# A helical minibinder against bacterial thioredoxin

The starting design is an 86-residue minibinder with an N-terminal loop and three helices, set against a bacterial thioredoxin.

Target sequence: MMFFKKKKAKVKAVELTDANFDDIVMAENRPMLIDFWAPWCGPCKVMGPIVDELARELEATAFVAKINVDQNPKLSQHFQIRSIPTFLLVHNQQVVQRFQGMVPKPQLKQLLEELAAHAPVEDEEE

Starting binder: NREKKPESLPVSEEIVERHAKKVKEEIERKVREGYSFEELRSDFRNFFRKIRGLKEGVDDEEPVRFYRRKMREMREFKRRVRRELQ

In silico complex, binder last:
Amino acid sequence: MMFFKKKKAKVKAVELTDANFDDIVMAENRPMLIDFWAPWCGPCKVMGPIVDELARELEATAFVAKINVDQNPKLSQHFQIRSIPTFLLVHNQQVVQRFQGMVPKPQLKQLLEELAAHAPVEDEEE
Amino acid sequence: NREKKPESLPVSEEIVERHAKKVKEEIERKVREGYSFEELRSDFRNFFRKIRGLKEGVDDEEPVRFYRRKMREMREFKRRVRRELQ
Repeated sequence: MMFFKKKKAKVKAVELTDANFDDIVMAENRPMLIDFWAPWCGPCKVMGPIVDELARELEATAFVAKINVDQNPKLSQHFQIRSIPTFLLVHNQQVVQRFQGMVPKPQLKQLLEELAAHAPVEDEEE
Repeated sequence: NREKKPESLPVSEEIVERHAKKVKEEIERKVREGYSFEELRSDFRNFFRKIRGLKEGVDDEEPVRFYRRKMREMREFKRRVRRELQ
């Protein structure tokens, strides 16, 4: 047994759909990683477990989600998904970066951690 | 500013309205539970950051006016809460 405290429920990426996207995303304050995938896509199947690892490892600091493009044509059309996997990084309700193709886990993790560390603008300045 | 046009998110005005209502209700609940105004600051900040982000993703006049109105309404609510807790 490892000495550090490690009491985790199984955490994995959230399934976003055409029906739940706006409610879930609107409520989210953390930086987000969104994985557009499909069952017929070999590289997507490799990335799926990696994305789930990120969801677990970054549970406190990032929101990690997946969108099945076959089942969610409205989201796929809106974001103009032309190839999969495609990853979106979202912060403060803006897409801040987009990647096409597989991306190394450490790169995705570092980008999410950097976004989460960004200092918020003080609201008194309004 | 027209130099920056981030990709928009598909979030309807109805959802934004519902979220704004939920945020106000949560803040009112926290006030009743004895939270200080300082403990509520992040709730207000998170709301403004998200609405500002959505506004920057649109060009059309009506959606911009909608987002400005939601931010104004929340600022007025924030002032009332601040006064209540002084």

The binder's loop runs along the target strand at Q94 and V95, placing L9 and P10 against target F79. Binder V11, I15, H19, K50 and L54 surround target M26, and arginines on helices 2 and 3 pair with the target's acidic tail. All structures here are computer models, and every effect on binding is predicted from them rather than measured.

Each set of swaps is made on the working design, the best binder so far, which is initially the starting sequence.

## S8M+H19V+R41N

S8M+H19V+R41N greatly reduces predicted binding. In the loop, M8 keeps the backbone hydrogen bond to target H78, and on helix 1, V19 still meets target M26. R41N removes a helix 2 salt bridge to target E124, a plausible cost, though its share cannot be separated. The starting design stays.

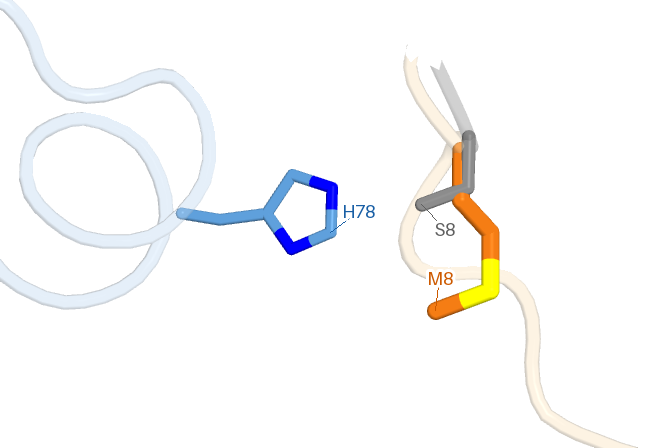
S8M beside target H78, with the old side chain gray, the new one orange and the target blue. The close-ups each come from a single predicted structure, whose polar contacts are dashed; the description keeps to bonds found in a majority of the models.

## E7I+L9F+E56Q+R82K

With E7I+L9F+E56Q+R82K, the modelled interface deteriorates sharply. F9 reaches more of the hydrophobic patch around target F21, V25 and V90. However, I7 cannot form the salt bridge that E7 makes to target R98, and K82 loses the one to target E124. The lost charge pairs may outweigh the added packing.

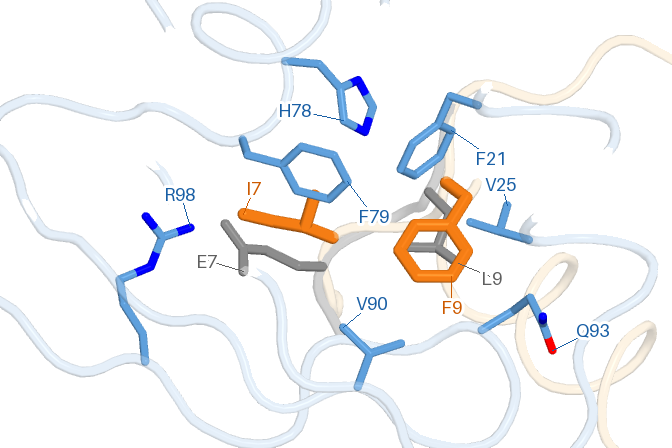
L9F and E7I with target F21, V25, F79, V90 and R98.

## P6T+V11N+L54I

P6T+V11N+L54I leaves predicted binding much reduced. T6 and I54 retain their predecessors' partners, while N11 stays on target M26 but leaves D22. Binder I15 also parts from target D23. A polar amide may suit the M26 surface less than valine does, and new backbone hydrogen bonds to target Q94 and V95 apparently do not compensate.

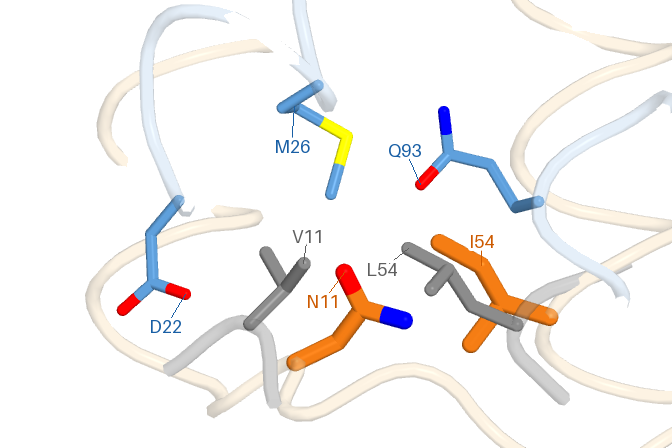
L54I and V11N near target D22, M26 and Q93.

## L9S+P10N+N46Q

After L9S+P10N+N46Q, predicted binding falls steeply. The binder cannot be placed reliably, so its new contacts are unknown. L9 and P10 normally cover aromatic target residues, including F79, and small polar replacements probably give up that hydrophobic anchor.

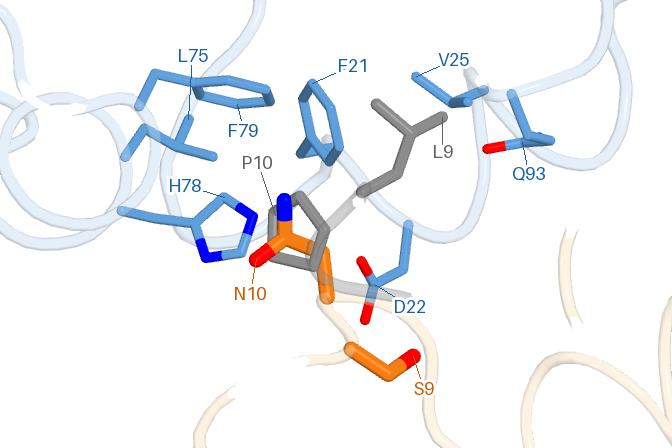
P10N and L9S with target F21, H78, F79 and Q93.

## R41N+K50A+R75I

R41N+K50A+R75I reduces predicted binding. On helix 2, K50 lies against target M26 and Q93 and hydrogen bonds to target N29 and the M26 backbone; alanine only grazes this site. The other swaps remove salt bridges to target E124 and E126. Any of the lost basic side chains could matter.

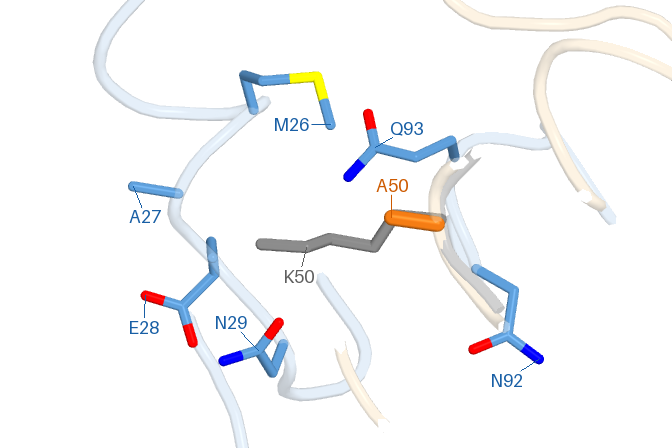
K50A among target M26, N29, N92 and Q93.

## S8T+R41K+F44N

For S8T+R41K+F44N, the modelled interface deteriorates severely, and no dependable pose emerges. S8T and R41K are conservative changes at contacts with target H78 and E124. F44 only brushes target D123, so if replacing it matters, the cause may lie in the binder's own packing.

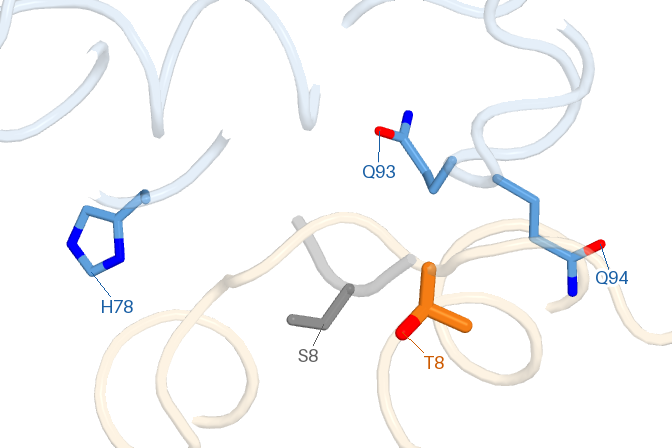
S8T near target H78, Q93 and Q94.

## F48I+R49P+K50R

The helix 2 swaps F48I+R49P+K50R reduce predicted binding. R50 keeps lysine's hydrogen bonds and adds one to the backbone of target A27, while I48 meets target D123. P49, though, gives up arginine's hydrogen bond to target N92 and its contact with P120. Proline lacks a backbone NH and may also distort the helix.

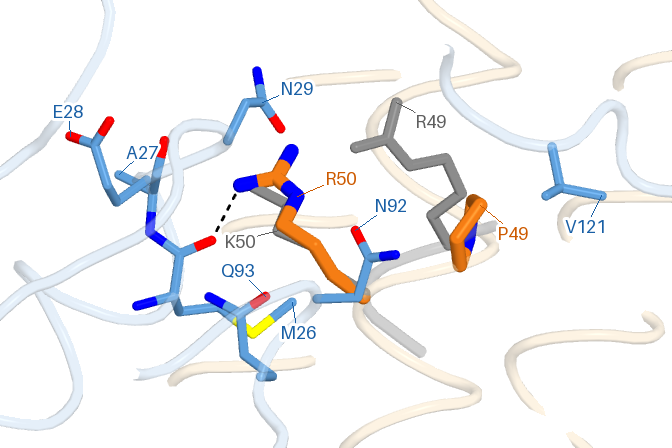
K50R and R49P with target M26, A27, N29 and N92.

## P10L+R18M+K50R+L54V

P10L+R18M+K50R+L54V brings a large reduction in predicted binding, with no trustworthy placement. The swaps remove the rigid proline beside target F21 and F79, take away the charge that pairs with target D23, and alter side chains around target M26. Which change matters most is unclear.

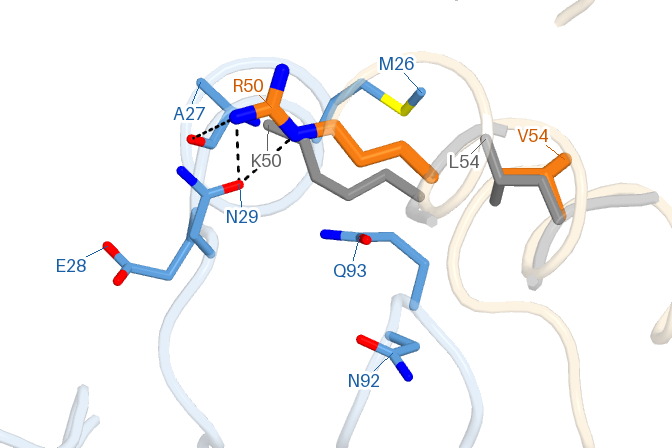
K50R and L54V around target M26, N29 and Q93.

## P10L+I15W+R45Y+K50W

With P10L+I15W+R45Y+K50W, predicted binding is heavily reduced and the pose is uncertain. I15 and K50 both border target M26, where tryptophans may be too bulky. The design also lacks the loop's P10 and the arginine that pairs with target E122.

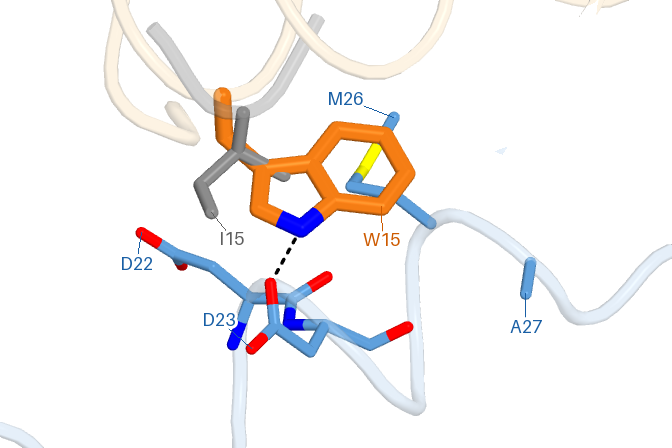
I15W beside target D22, D23, M26 and A27.

## P6Q+L9H+P10Y+E56T

Under P6Q+L9H+P10Y+E56T, the modelled interface deteriorates greatly. Y10 retains proline's aromatic partners, but H9 leaves target F79 and Q93 for H78. Q6 lets go of target Q94 as T56 settles against it. Polar histidine is plausibly a poor substitute for leucine on this hydrophobic patch.

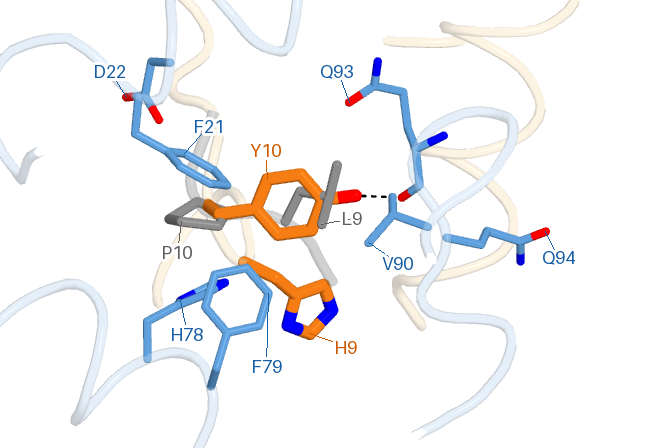
P10Y and L9H with target F21, H78, F79 and Q93.

## H19Y+E56H+R75N+K78Y

H19Y+E56H+R75N+K78Y lowers predicted binding. Y19 still rests on target M26 and H56 gains contact with target Q94, but N75 on helix 3 loses the salt bridge to target E126. Binder P6, V11 and R45 also shed contacts, so the cost may be spread across the interface.

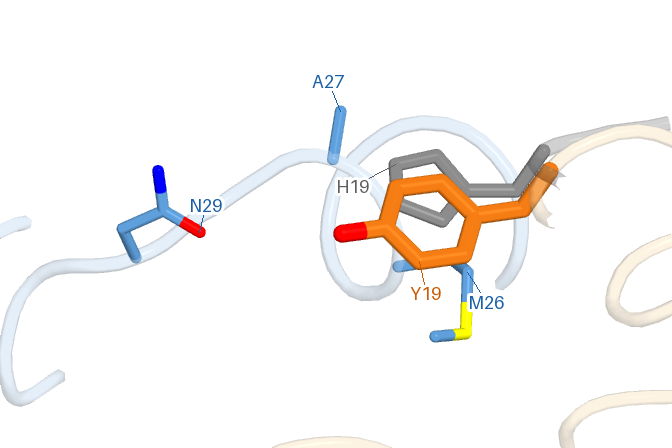
H19Y near target M26, A27 and N29.

## L9I+I51N+L54A+R75D

L9I+I51N+L54A+R75D sharply reduces predicted binding, leaving no reliable pose to inspect. Judging from the old contacts, A54 would cover less of target M26 and Q93, and D75 could repel target E126. The effects of reshaping position 9 and making position 51 polar are unresolved.

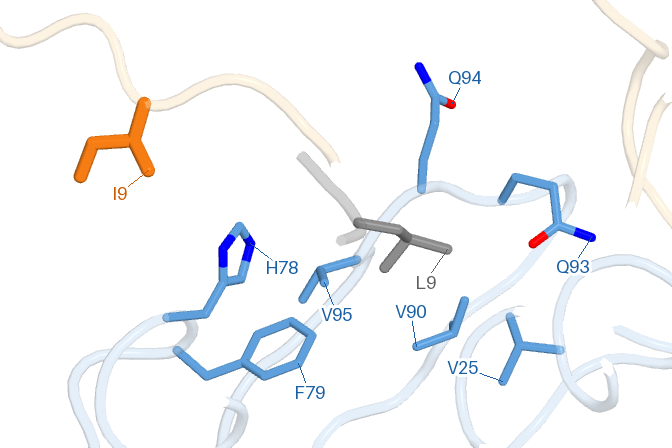
L9I laid onto the working design's pose, with target V25, F79, V90 and Q93.

## L9V+P10E+R41D

With L9V+P10E+R41D, the modelled interface deteriorates badly. V9 gains a backbone hydrogen bond to target Q93 and reaches target F21 and V25, but neither it nor E10 covers target F79. D41 puts a negative charge beside target E124, where there was a salt bridge. Both lost packing and repulsion probably contribute.

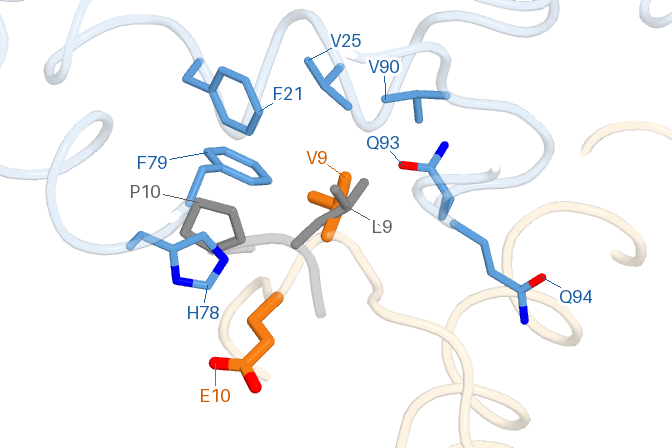
L9V and P10E with target F21, V25, H78, F79 and Q93.

## L9I+V16L+K78Y

L9I+V16L+K78Y greatly reduces predicted binding, a result the contacts do not explain. I9 keeps leucine's partners and adds target F21 and V90, L16 closes onto target M26, and Y78 hydrogen bonds to target E126. The starting sequence remains the working design.

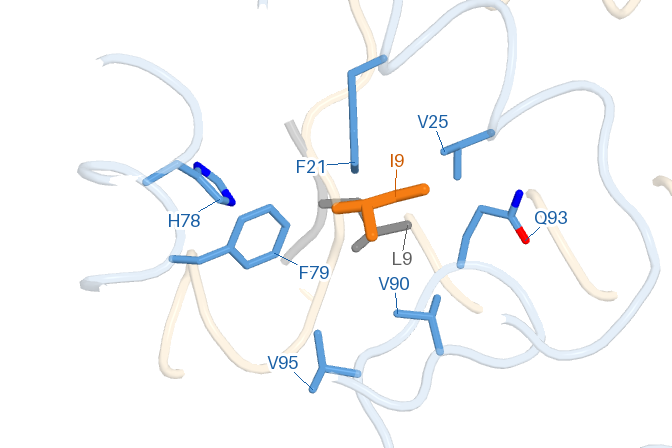
L9I among target F21, F79, V90 and Q93.

## H19N+P63S+V64L

H19N+P63S+V64L improves predicted binding. N19 lies against target M26 as histidine did, and positions 63 and 64 on helix 3 make no lasting target contact before or after. The loop's contacts change, however: L9 reaches target F21 and V25, and E7 pairs its backbone with target V95, while S8 and V11 release target H78 and D22, respectively. The benefit may be indirect, and no single swap can be credited. All three enter the working design.

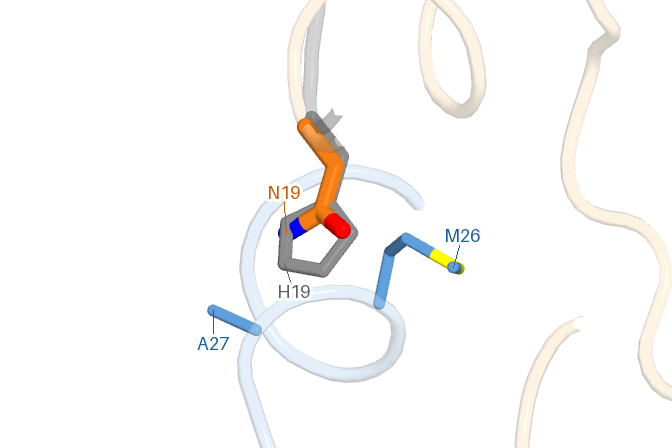
H19N beside target M26 and A27.

## S8I+I15T+I51V+M71L

With S8I+I15T+I51V+M71L, the modelled interface improves. On helix 1, T15 preserves isoleucine's contacts with target D22, D23 and M26 and adds a hydrogen bond to D22; neighbouring binder V16 now meets target M26. Threonine, with both a hydroxyl and a methyl group, plausibly suits this border between acidic and hydrophobic surface. I8 and V51 remain marginal contacts and L71 has no steady one, though they could act indirectly. All four swaps are carried forward.

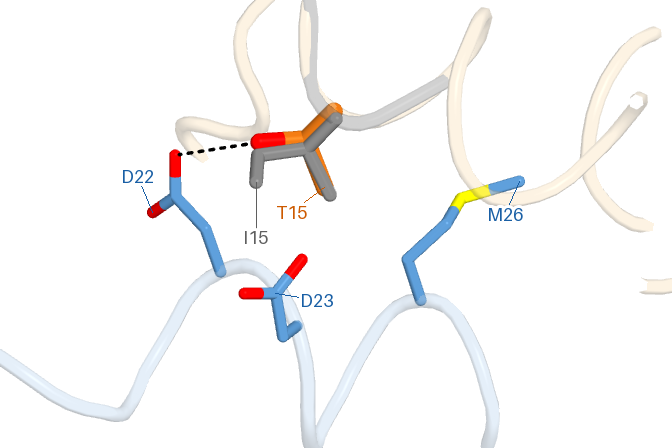
I15T with target D22, D23 and M26.

## E7H+L9F+R18M+F48Y

E7H+L9F+R18M+F48Y cuts predicted binding steeply against the updated working design. H7 loses the salt bridge to target R98 and the backbone bond to target V95. F9 touches the same residues that L9 now does, but without its backbone bond to target Q93. M18 gives up the salt bridge to target D23, and Y48 stays peripheral. The lost polar links probably account for the drop, and the swaps are not kept.

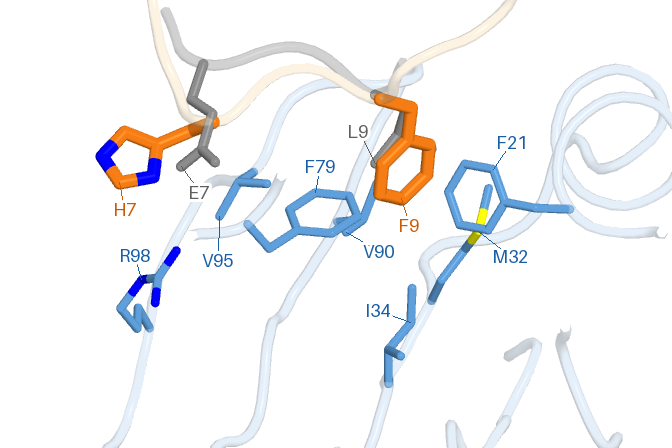
L9F and E7H with target F21, M32, F79, V95 and R98.

## P6L+V11K+R18M+L54I

After P6L+V11K+R18M+L54I, the modelled interface deteriorates sharply. K11 gains a salt bridge to target D22 and I54 keeps leucine's partners, but M18 loses target D23. L6 shifts from target Q94 to Q80, and the backbone bonds from E7 and L9 disappear, suggesting a displaced loop. The working design stands.

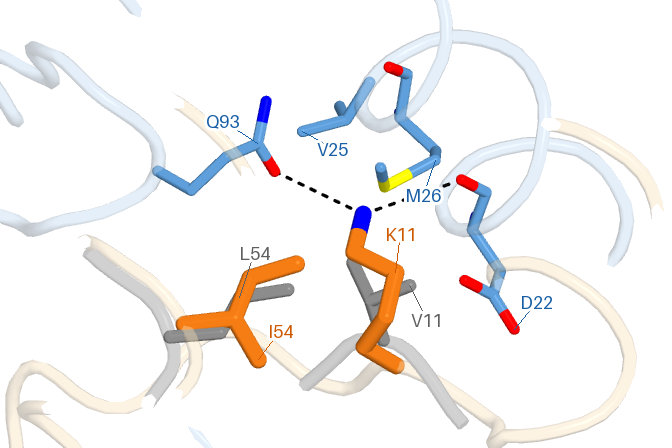
V11K and L54I near target D22, V25, M26 and Q93.

## The resulting design

The best design carries S8I+I15T+H19N+I51V+P63S+V64L+M71L. Its predicted binding is greatly improved over the start, and its interface is modelled with confidence.

Final binder: NREKKPEILPVSEETVERNAKKVKEEIERKVREGYSFEELRSDFRNFFRKVRGLKEGVDDEESLRFYRRKLREMREFKRRVRRELQ

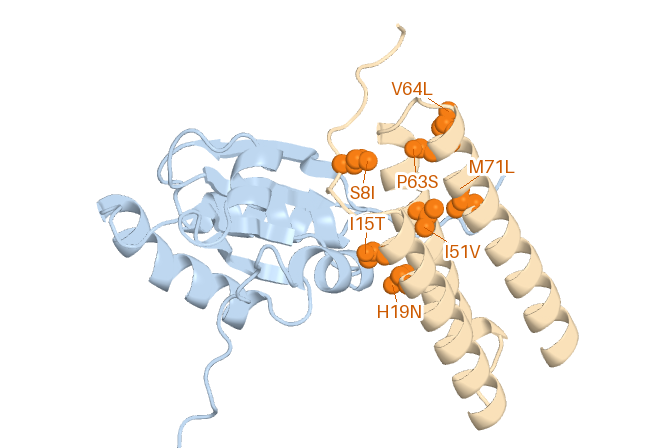
The final complex, with the target pale blue, the binder pale orange and side chains that differ from the start as orange spheres.

## What this target wants from a binder

Because the swaps come in groups, preferences at single positions are inferences. The predictions favor an extended binder loop whose backbone pairs with target Q93 and V95. Within it, they favor an acidic E7 facing target R98, with L9 and P10 covering the hydrophobic patch around target F21 and F79. Every design that replaces L9 or P10 has much lower predicted binding, even when it gains contacts.

Around target M26, the favored binder side chains are compact or aliphatic: V11, T15, V16, N19 and L54. Polar links line the rim, with T15 bonding to target D22, R18 pairing with target D23, and K50 reaching target N29 and the M26 backbone. The target's acidic tail appears to suit basic residues, though the pairings vary; in the final model, binder R41 and K78 meet target D123.

The predictions argue against polar residues at binder positions 9 and 10, tryptophans crowding target M26, proline within helix 2, acids facing the tail, and removing the charges at binder positions 7, 18 and 41.